Biochemist: What is the target, and which site are we considering?

Structural biologist: It is a response regulator from Ferrovibrio, possibly a single domain of it. The site comprises two loops and their adjoining helix ends, the start of the first strand and the C-terminal helix.

Biochemist: The target sequence is: MARILVIDDNPEFREILRAHLEATGHHTVLASNGEEGLAALERGDLDMVLTDILMPRRDGVEVLRETKRRWPGLPVIAISGGGWIKATELLGMAERLGADQVLQKPVRRDALIKAVDEALQANLKKQA

The starting binder, an antibody Fv, is: VH: QVQLVQSGAEVKKPGASVKVSCKASGYISLHAHIHWVRQAPGQGLEWMGRILFVLGVTKYAPRLQDRVTMTRDTSTSTVYMELSSLRSEDTAVYYCARSGLHGSGMKHWGQGTTVTVSS VL: DVVMTQSPLSLPVTLGQPASISCKSSQSLLDDSGRTLLNWFQQRPGQSPRRLIYEASNRSSGVPDRFSGSGSGTDFTLKISRVEAEDVGVYYCMQALQSPYTFGQGTRLEIK

This is the structural model for those sequences.
């Protein structure tokens, strides 16, 4: 069970992500924008961040970069929208953004849970 | 707000073992390590080791690795440190401490447990 | 093991005056991500240690701004801009780059 911050300005997508994550036993903290997300990070006790990078004013990319700068040990999954992107291009995007994983909208439950589990497991190996 | 509460003072004879507990209140991050640090009377701080709470993976100070064992109970959010073959030099205050999200330091400390080893 | 050397070991200070504590490591404390894994702790008489500074220069929450940390590589300094009565205690640096984590010998700050 992990405590996961979900940052997305679309309340319907945010609720879908919450429902999928909590159905598998995770706890979620919700934010509708980057400012709320960074405030939640300041309070601490988070295990992972899921952030939409397509939020207005590039808010999601800035949150991702600031999170990695201030909390380099905290896993971040970026959510990308639009179009179908090959797996190799998604990996390249993750490297350029500094994200641990990248998911493409629409986000399927099985893909979300797999990405979360893989990012958490990889990070735990680094912490061990 | 994380608090670490340790078990009470112990008096032991040389050759015995002691097991000190450290209970965390509040949420323990998946990345959290619990460290043990001791301080002999009038002396400085000595790091004894750490345990990654979620996985139970340990790392011990080489000087103590033959005598120290750290375990955890995830159901009670409790970590234990056991030191065997006690000597008078093991008389100290034993602290547990948790590493925070910034990855380098022991931000939260227990109140300490005095262990006295005397014949 | 990384050796941490503090100076001075005893530091009498007049109230309201600045204080400075040096800590030197036997090797660089810079990690692969660019963080400098040097911490400062304060231990008031009869109390558990309290983290003051992490990553060489970042003040922990609740720590007064009269405390500051600086340095890089192997040379680090903790400064108190204006010593107050509650600052009496022992100050330790600690490296968290590699196991075993190691502390300096401590610097005892006293009001003279």
């Amino acid at each position: 069970m992990a405590r996961i911050l979900v940052i997305d300005d679309n309340p319907e997508f945010r609720e879908i992500l919450r429902a999928h994550l909590e159905a598998t036993g995770h706890h979620t903290v919700l934010a509708s924008n980057g400012e709320e997300g960074l405030a939640a990070l300041e309070r601490g006790d988070l295990d992972m961040v899921l952030t939409d990078i397509l939020m207005p004013r590039r808010d999601g990319v800035e949150v991702l970069r600031e999170t990695k700068r201030r909390w380099p040990g905290l896993p971040v999954i970026a959510i990308s929208g639009g179009g179908w992107i090959k797996a190799t291009e998604l990996l390249g995007m993750a490297e350029r953004l500094g994200a641990d994983q990248v998911l493409q909208k629409p986000v399927r439950r099985d893909a979300l849970i797999k990405a979360v589990d893989e990012a958490l497991q990889a990070n735990l190996k680094k912490q061990a | 707000q994380v608090q670490l509460v340790q078990s009470g003072a112990e008096v032991k004879k040389p050759g015995a073992s002691v097991k000190v507990s450290c209970k965390a209140s509040g949420y323990i991050s998946l990345h959290a390590h619990i460290h043990w640090v001791r301080q002999a009377p009038g002396q400085g701080l000595e790091w004894m080791g750490r345990i990654l709470f979620v996985l139970g993976v340990t790392k011990y100070a080489p000087r103590l690795q033959d005598r120290v064992t750290m375990t955890r109970d995830t159901s009670t959010s409790t970590v234990y440190m056991e030191l065997s073959s006690l000597r008078s030099e093991d008389t100290a205050v034993y602290y547990c401490a948790r590493s925070g999200l910034h990855g380098s330091g022991m931000k939260h400390w227990g109140q300490g447990t005095t262990v006295t080893v005397s014949s | 093991d990384v050796v941490m050397t503090q100076s001075p070991l005893s530091l009498p200070v007049t109230l309201g005056q600045p204080a400075s504590i040096s800590c030197k490591s036997s090797q660089s404390l810079l990690d692969d991500s660019g963080r400098t894994l040097l911490n400062w702790f304060q231990q008031r008489p009869g109390q558990s240690p309290r983290r003051l500074i992490y990553e060489a220069s970042n003040r922990s929450s609740g720590v007064p701004d009269r405390f500051s940390g600086s340095g890089s590589g192997t040379d680090f300094t903790l400064k108190i801009s204006r010593v107050e009565a509650e600052d009496v205690g022992v100050y330790y640096c600690m490296q968290a780059l590699q196991s075993p984590y190691t502390f300096g010998q401590g610097t005892r700050l006293e009001i003279k």

I'll call its heavy and light chains HC and LC, numbering each sequentially. How should I take your answers?

Structural biologist: The structures and outcomes are all computed, and only experiments could confirm them. The starting Fv, our initial running best, has no reliably predicted position on the target.

Biochemist: How would you characterise the impact of HC L30A, in CDR-H1, on the bound state?

Structural biologist: It is predicted to be destabilised. Alanine removes most of leucine's hydrophobic surface, but neither design docks convincingly, so I can't name a lost contact.

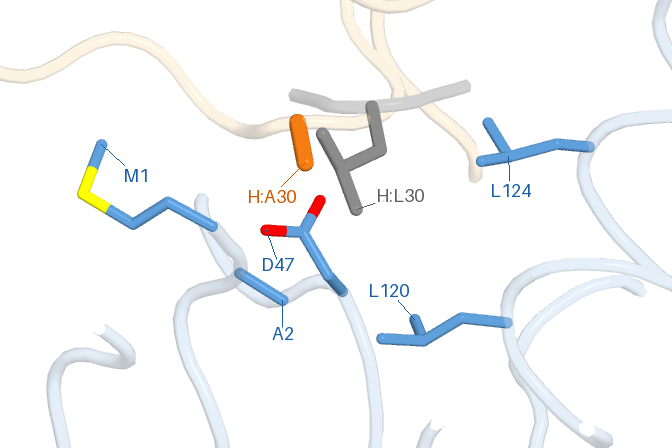
HC L30A near target M1, A2, D47, L120 and L124, with the old side chain gray, the new one orange and target residues blue. Here and below, any dashes link polar atoms that lie close in one sampled model; the description keeps to bonds found in a majority of the models.

Biochemist: If HC S99T, in CDR-H3, were built, would it beat the running best?

Structural biologist: Probably not; it is expected to fall short. Threonine keeps the hydroxyl and adds a methyl branch. With both poses uncertain, the cause is unclear.

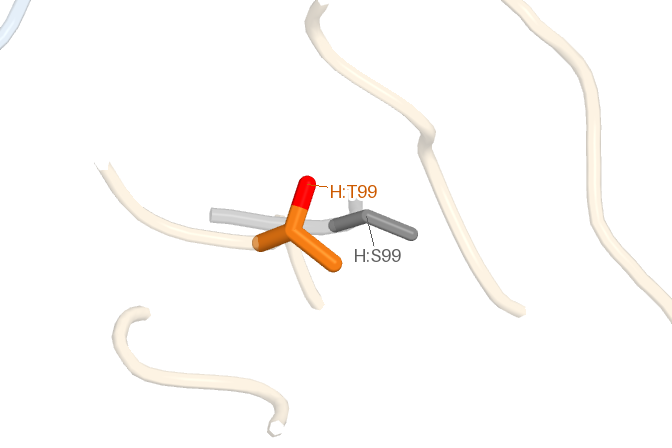
HC S99T, with no target residue near enough to draw.

Biochemist: True or false: HC L52D in CDR-H2, together with LC R35G in CDR-L1, would favor binding.

Structural biologist: False; the pair is predicted to disfavor it. Both mutations make the Fv more negative, but there are no dependable contacts before or after, and neither can be blamed individually.

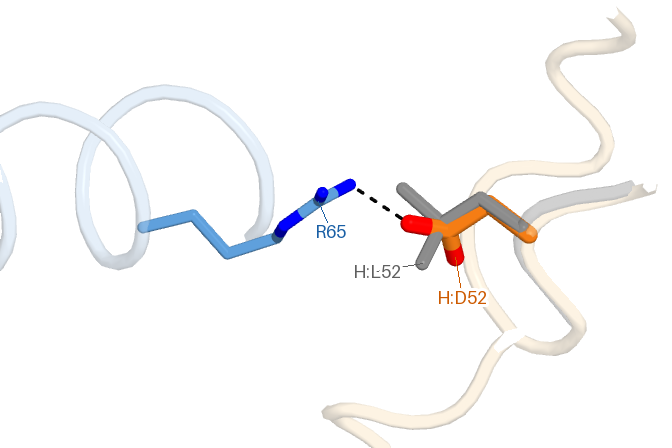
HC L52D near target R65, with the old binder laid onto the new pose.

Biochemist: Is HC L101S, in CDR-H3, a gain or a loss in your view?

Structural biologist: Seemingly a loss, as modelled. A hydrophobic side chain becomes small and polar, though the placement stays too uncertain to show why that matters.

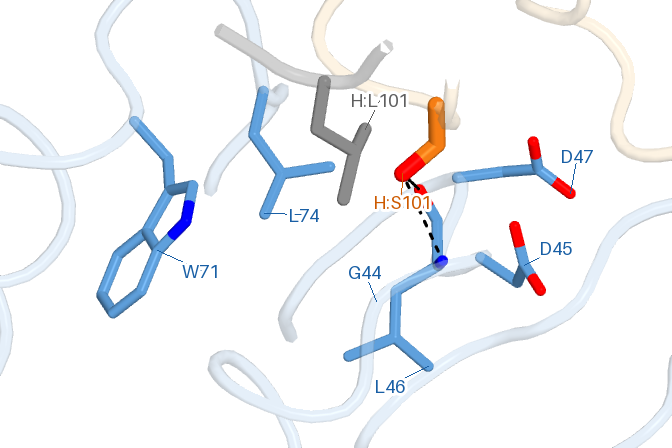
HC L101S near target G44, D45, L46, D47, W71 and L74.

Biochemist: Is it correct to say that HC R50V, in CDR-H2, outperforms the running best?

Structural biologist: No, it is predicted to underperform. A short branched group replaces a long cationic one, again without a trustworthy pose to interpret. The starting Fv remains the running best.

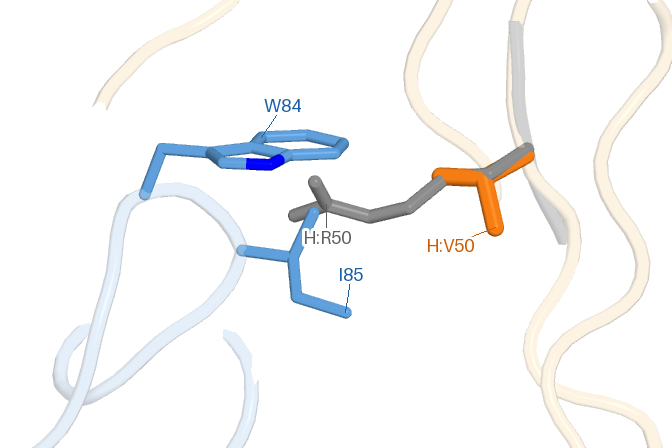
HC R50V near target W84 and I85, with the old binder laid onto the new pose.

Biochemist: What does HC S29K, in CDR-H1, do to the bound state?

Structural biologist: The prediction is destabilisation. Lysine brings length and positive charge, but the docking is unresolved with either residue, so contacts offer no explanation.

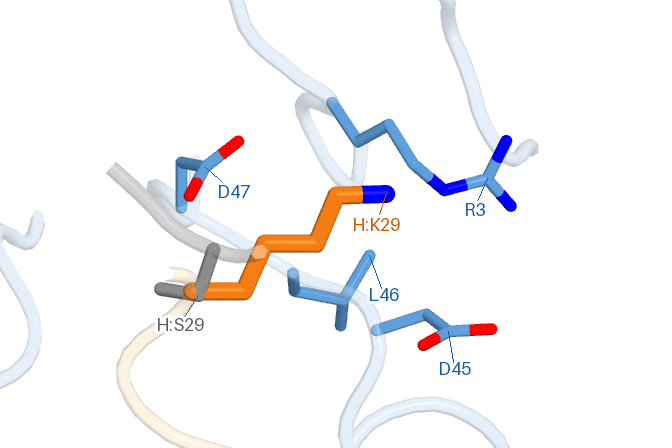
HC S29K near target R3, D45, L46 and D47.

Biochemist: Would a design with HC G100W, in CDR-H3, beat the running best?

Structural biologist: Most likely, yes; predicted binding improves, and it becomes the running best. Where glycine gives no settled pose, tryptophan lies against target L41, G44, D45, L46, W71 and L74, and hydrogen-bonds to the L46 backbone. I infer that the indole anchors the Fv across both loops, its broad face covering hydrophobic groups while its NH donates the bond.

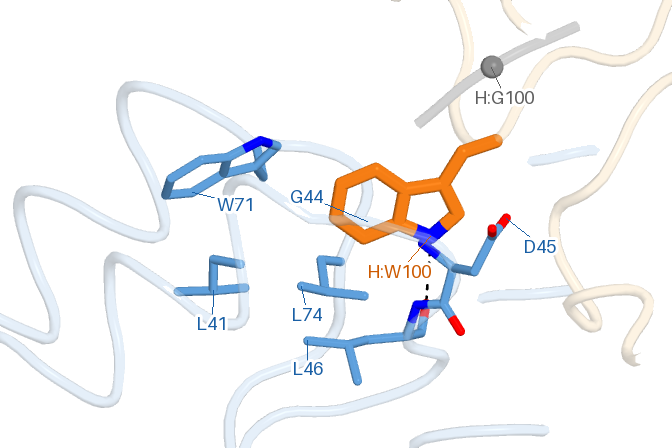
HC G100W among target L41, G44, D45, L46, W71 and L74.

Biochemist: True or false: relative to that design, HC W100F would favor binding.

Structural biologist: False; computed binding weakens, so tryptophan stays. The defined fit across the two loops gives way to an uncertain pose. Phenylalanine is smaller and its ring cannot donate that hydrogen bond to target L46, suggesting that aromatic character alone is insufficient.

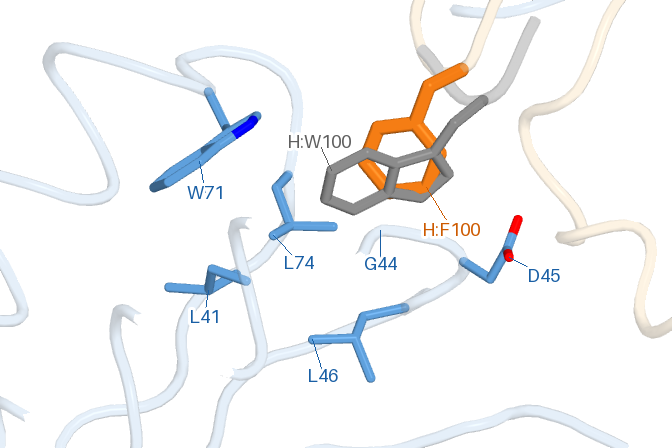
HC W100F with target L41, G44, D45, L46, W71 and L74.

Biochemist: Would you call HC H31F, in CDR-H1, a gain or a loss?

Structural biologist: A predicted gain, and it carries forward. Histidine contacts target D47 and P75, with hydrogen bonds to the D47 backbone and to N123. Phenylalanine surrenders those bonds but rests against D47, P75, N123, L124 and Q127, while the HC H102 backbone gains a hydrogen bond to target Q127. Wider packing along the C-terminal helix apparently outweighs the lost polar interactions.

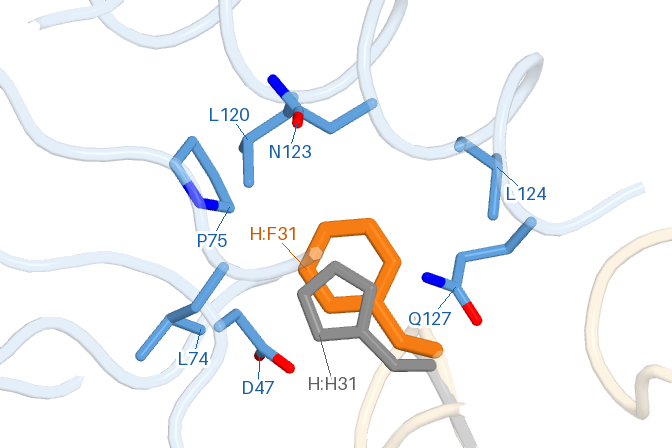
HC H31F near target D47, P75, N123, L124 and Q127.

Biochemist: Is it correct that HC S104Q, in CDR-H3, outperforms the running best?

Structural biologist: Correct, according to the prediction, so it is kept. Serine makes no consistent contact, whereas the longer glutamine just grazes target R70 and W71. Extra reach may help, but such faint contact hardly explains the result.

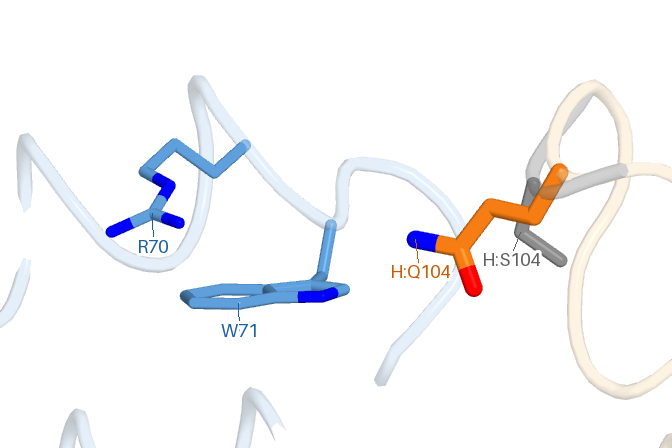
HC S104Q near target R70 and W71.

Biochemist: How does LC E55D, in CDR-L2, affect the bound state?

Structural biologist: Its computed stability is essentially unaltered, and glutamate stays. Either acid only brushes target R70, so shortening the side chain while preserving its charge plausibly matters little.

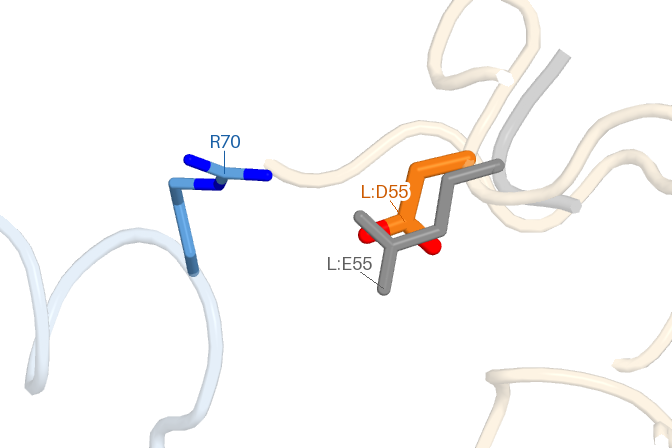
LC E55D near target R70.

Biochemist: Assuming HC W100K were built, would it beat the running best?

Structural biologist: Probably not; it is predicted to fall far short. Lysine only skims target G44, D45 and L46, losing tryptophan's contacts with W71 and L74 and its bond to the L46 backbone. Packing also disappears between HC S29 and target D45, HC F31 and target L74, and LC S33 and target P72. New contacts from HC Y27, L101 and Q104 don't compensate. A flexible, charged chain seems a poor substitute for a broad ring in this partly hydrophobic spot.

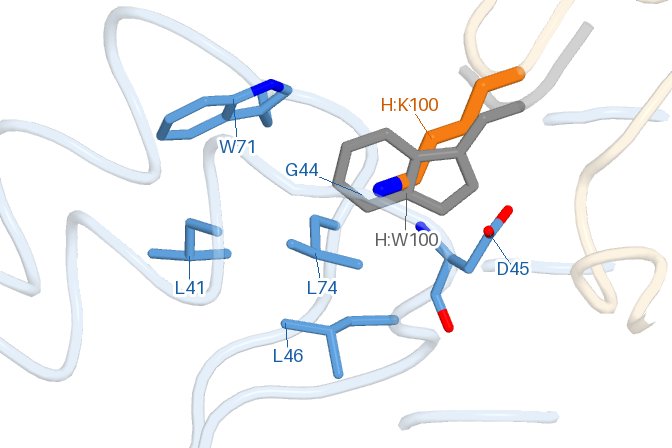
HC W100K with target L41, G44, D45, L46, W71 and L74.

Biochemist: True or false: HC S29G in CDR-H1, combined with HC H102K in CDR-H3, would favor binding.

Structural biologist: False; predicted binding is about the same, so neither is kept. Glycine loses serine's packing against target D45 and hydrogen bond to D47. Lysine packs against target Q127, which histidine only grazes, bonds to it through its own backbone, and also bonds to the target A128 backbone. Among other shifts, HC R98 trades its salt bridge with target D45 for a hydrogen bond to the G44 backbone. The gains and losses may cancel.

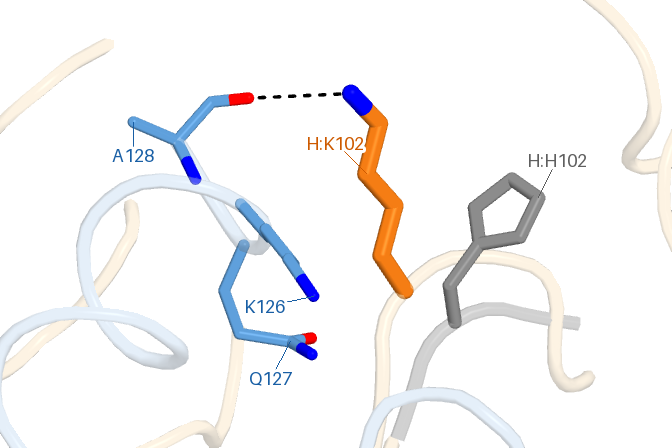
HC H102K near target K126, Q127 and A128.

Biochemist: Is HC V57W in CDR-H2, together with LC S33I in CDR-L1, a gain or a loss?

Structural biologist: Seemingly a loss, as computed, so both are dropped. Valine touches only target A128, while tryptophan spreads over K125, Q127 and A128; isoleucine meets target P72 just as serine does. HC Q104 gains a hydrogen bond to the target R70 backbone, but HC L52 loses contact with target A128. The bulky ring may displace its neighbour at the target's C-terminus, although the effects of the two mutations can't be separated.

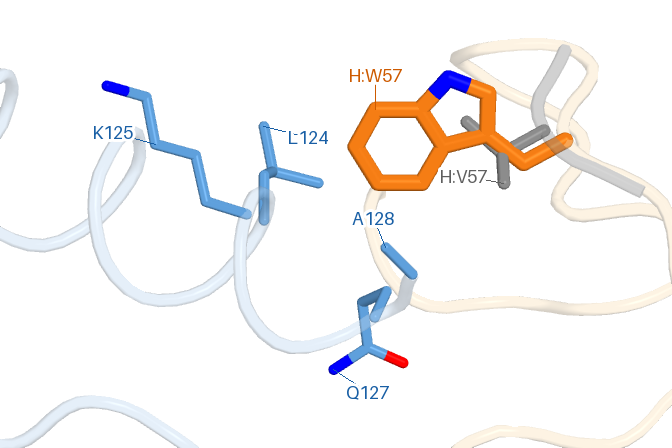
HC V57W near target L124, K125, Q127 and A128.

Biochemist: Is it correct to say that HC S29G alone outperforms the running best?

Structural biologist: No, it is predicted to underperform, so serine stays. Its packing and hydrogen bond again give way to a glancing contact with target D47, while target D45 loses the HC R98 salt bridge and its contact with HC W100. Serine probably helps organise the binder around this acidic loop. The comparison also suggests that HC H102K offsets this cost when the two are paired.

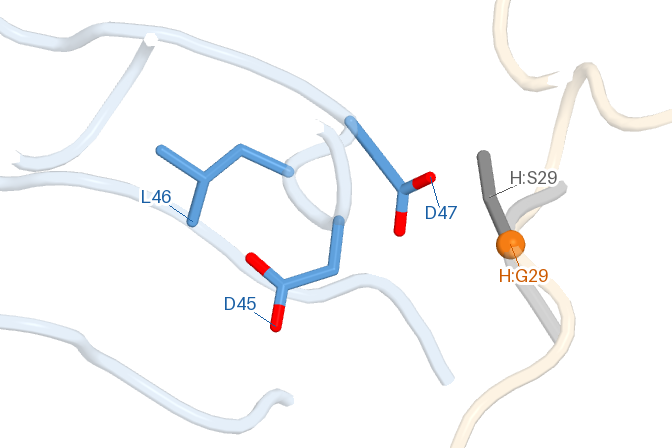
HC S29G near target D45, L46 and D47.

Biochemist: How would you characterise the impact of HC L52Q in CDR-H2, with LC S33Y in CDR-L1, on the bound state?

Structural biologist: It is predicted to be stabilised, and both mutations are kept. Leucine contacts target Q127 and A128, whereas glutamine retains only A128. Tyrosine, like serine, sits against target P72, and HC F31 loses contact with target L74. An aromatic ring often stacks well on proline, and a neutral amide may suit the exposed chain end, but the contacts alone don't explain the gain, and neither mutation can take sole credit.

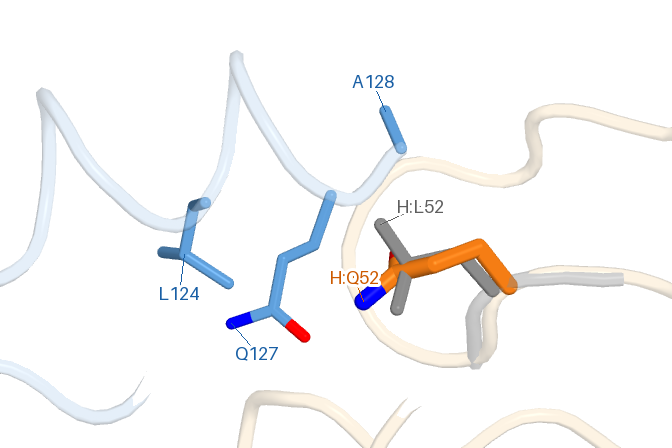
HC L52Q near target L124, Q127 and A128.

Biochemist: Which design is best overall?

Structural biologist: That last one, carrying HC H31F, L52Q, G100W and S104Q with LC S33Y. Its predicted binding is far better than the starting Fv's, and its interface is confidently modelled. Its sequence is: VH: QVQLVQSGAEVKKPGASVKVSCKASGYISLFAHIHWVRQAPGQGLEWMGRIQFVLGVTKYAPRLQDRVTMTRDTSTSTVYMELSSLRSEDTAVYYCARSWLHGQGMKHWGQGTTVTVSS VL: DVVMTQSPLSLPVTLGQPASISCKSSQSLLDDYGRTLLNWFQQRPGQSPRRLIYEASNRSSGVPDRFSGSGSGTDFTLKISRVEAEDVGVYYCMQALQSPYTFGQGTRLEIK

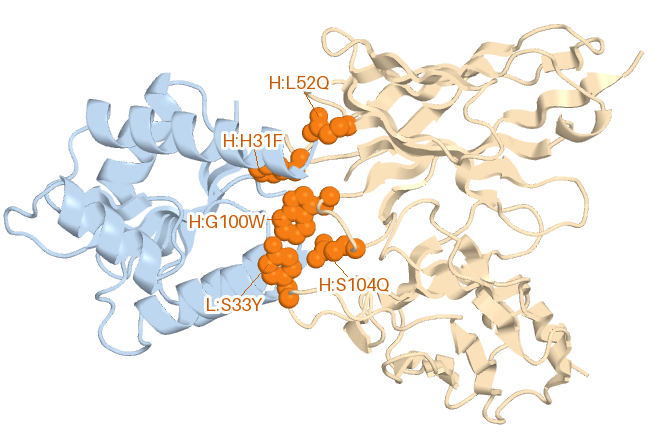
The whole final complex, with the target pale blue, the binder pale orange and side chains that differ from the start as orange spheres.

Biochemist: What does this target want from a binder, then?

Structural biologist: Above all, the predictions favor tryptophan at HC 100, spanning the two loops and bonding to the target L46 backbone. Beside it, HC R98 supplies a positive charge for target D45, and HC L101 a hydrophobic contact for target W71. In CDR-H1, HC Y27, S29 and the L30 backbone hydrogen-bond to target D47, while the hydrophobic HC L30 and F31 reach the C-terminal helix. Around the rim, HC Q52, L55 and V57 cover that helix's end, and LC Y33 and R35 meet target P72. Glutamine is also preferred to serine at HC 104, despite little contact.

The predictions disfavor glycine, phenylalanine or lysine at HC 100, replacing HC S29 with lysine or with glycine alone, and shrinking HC L30 or L101. HC S99T and R50V also fare poorly, as do the pairs HC L52D with LC R35G and HC V57W with LC S33I, though results from designs without a settled pose are harder to interpret. What they favor overall is an indole anchor, hydrogen-bond donors for the acidic loop and hydrophobic packing on either side.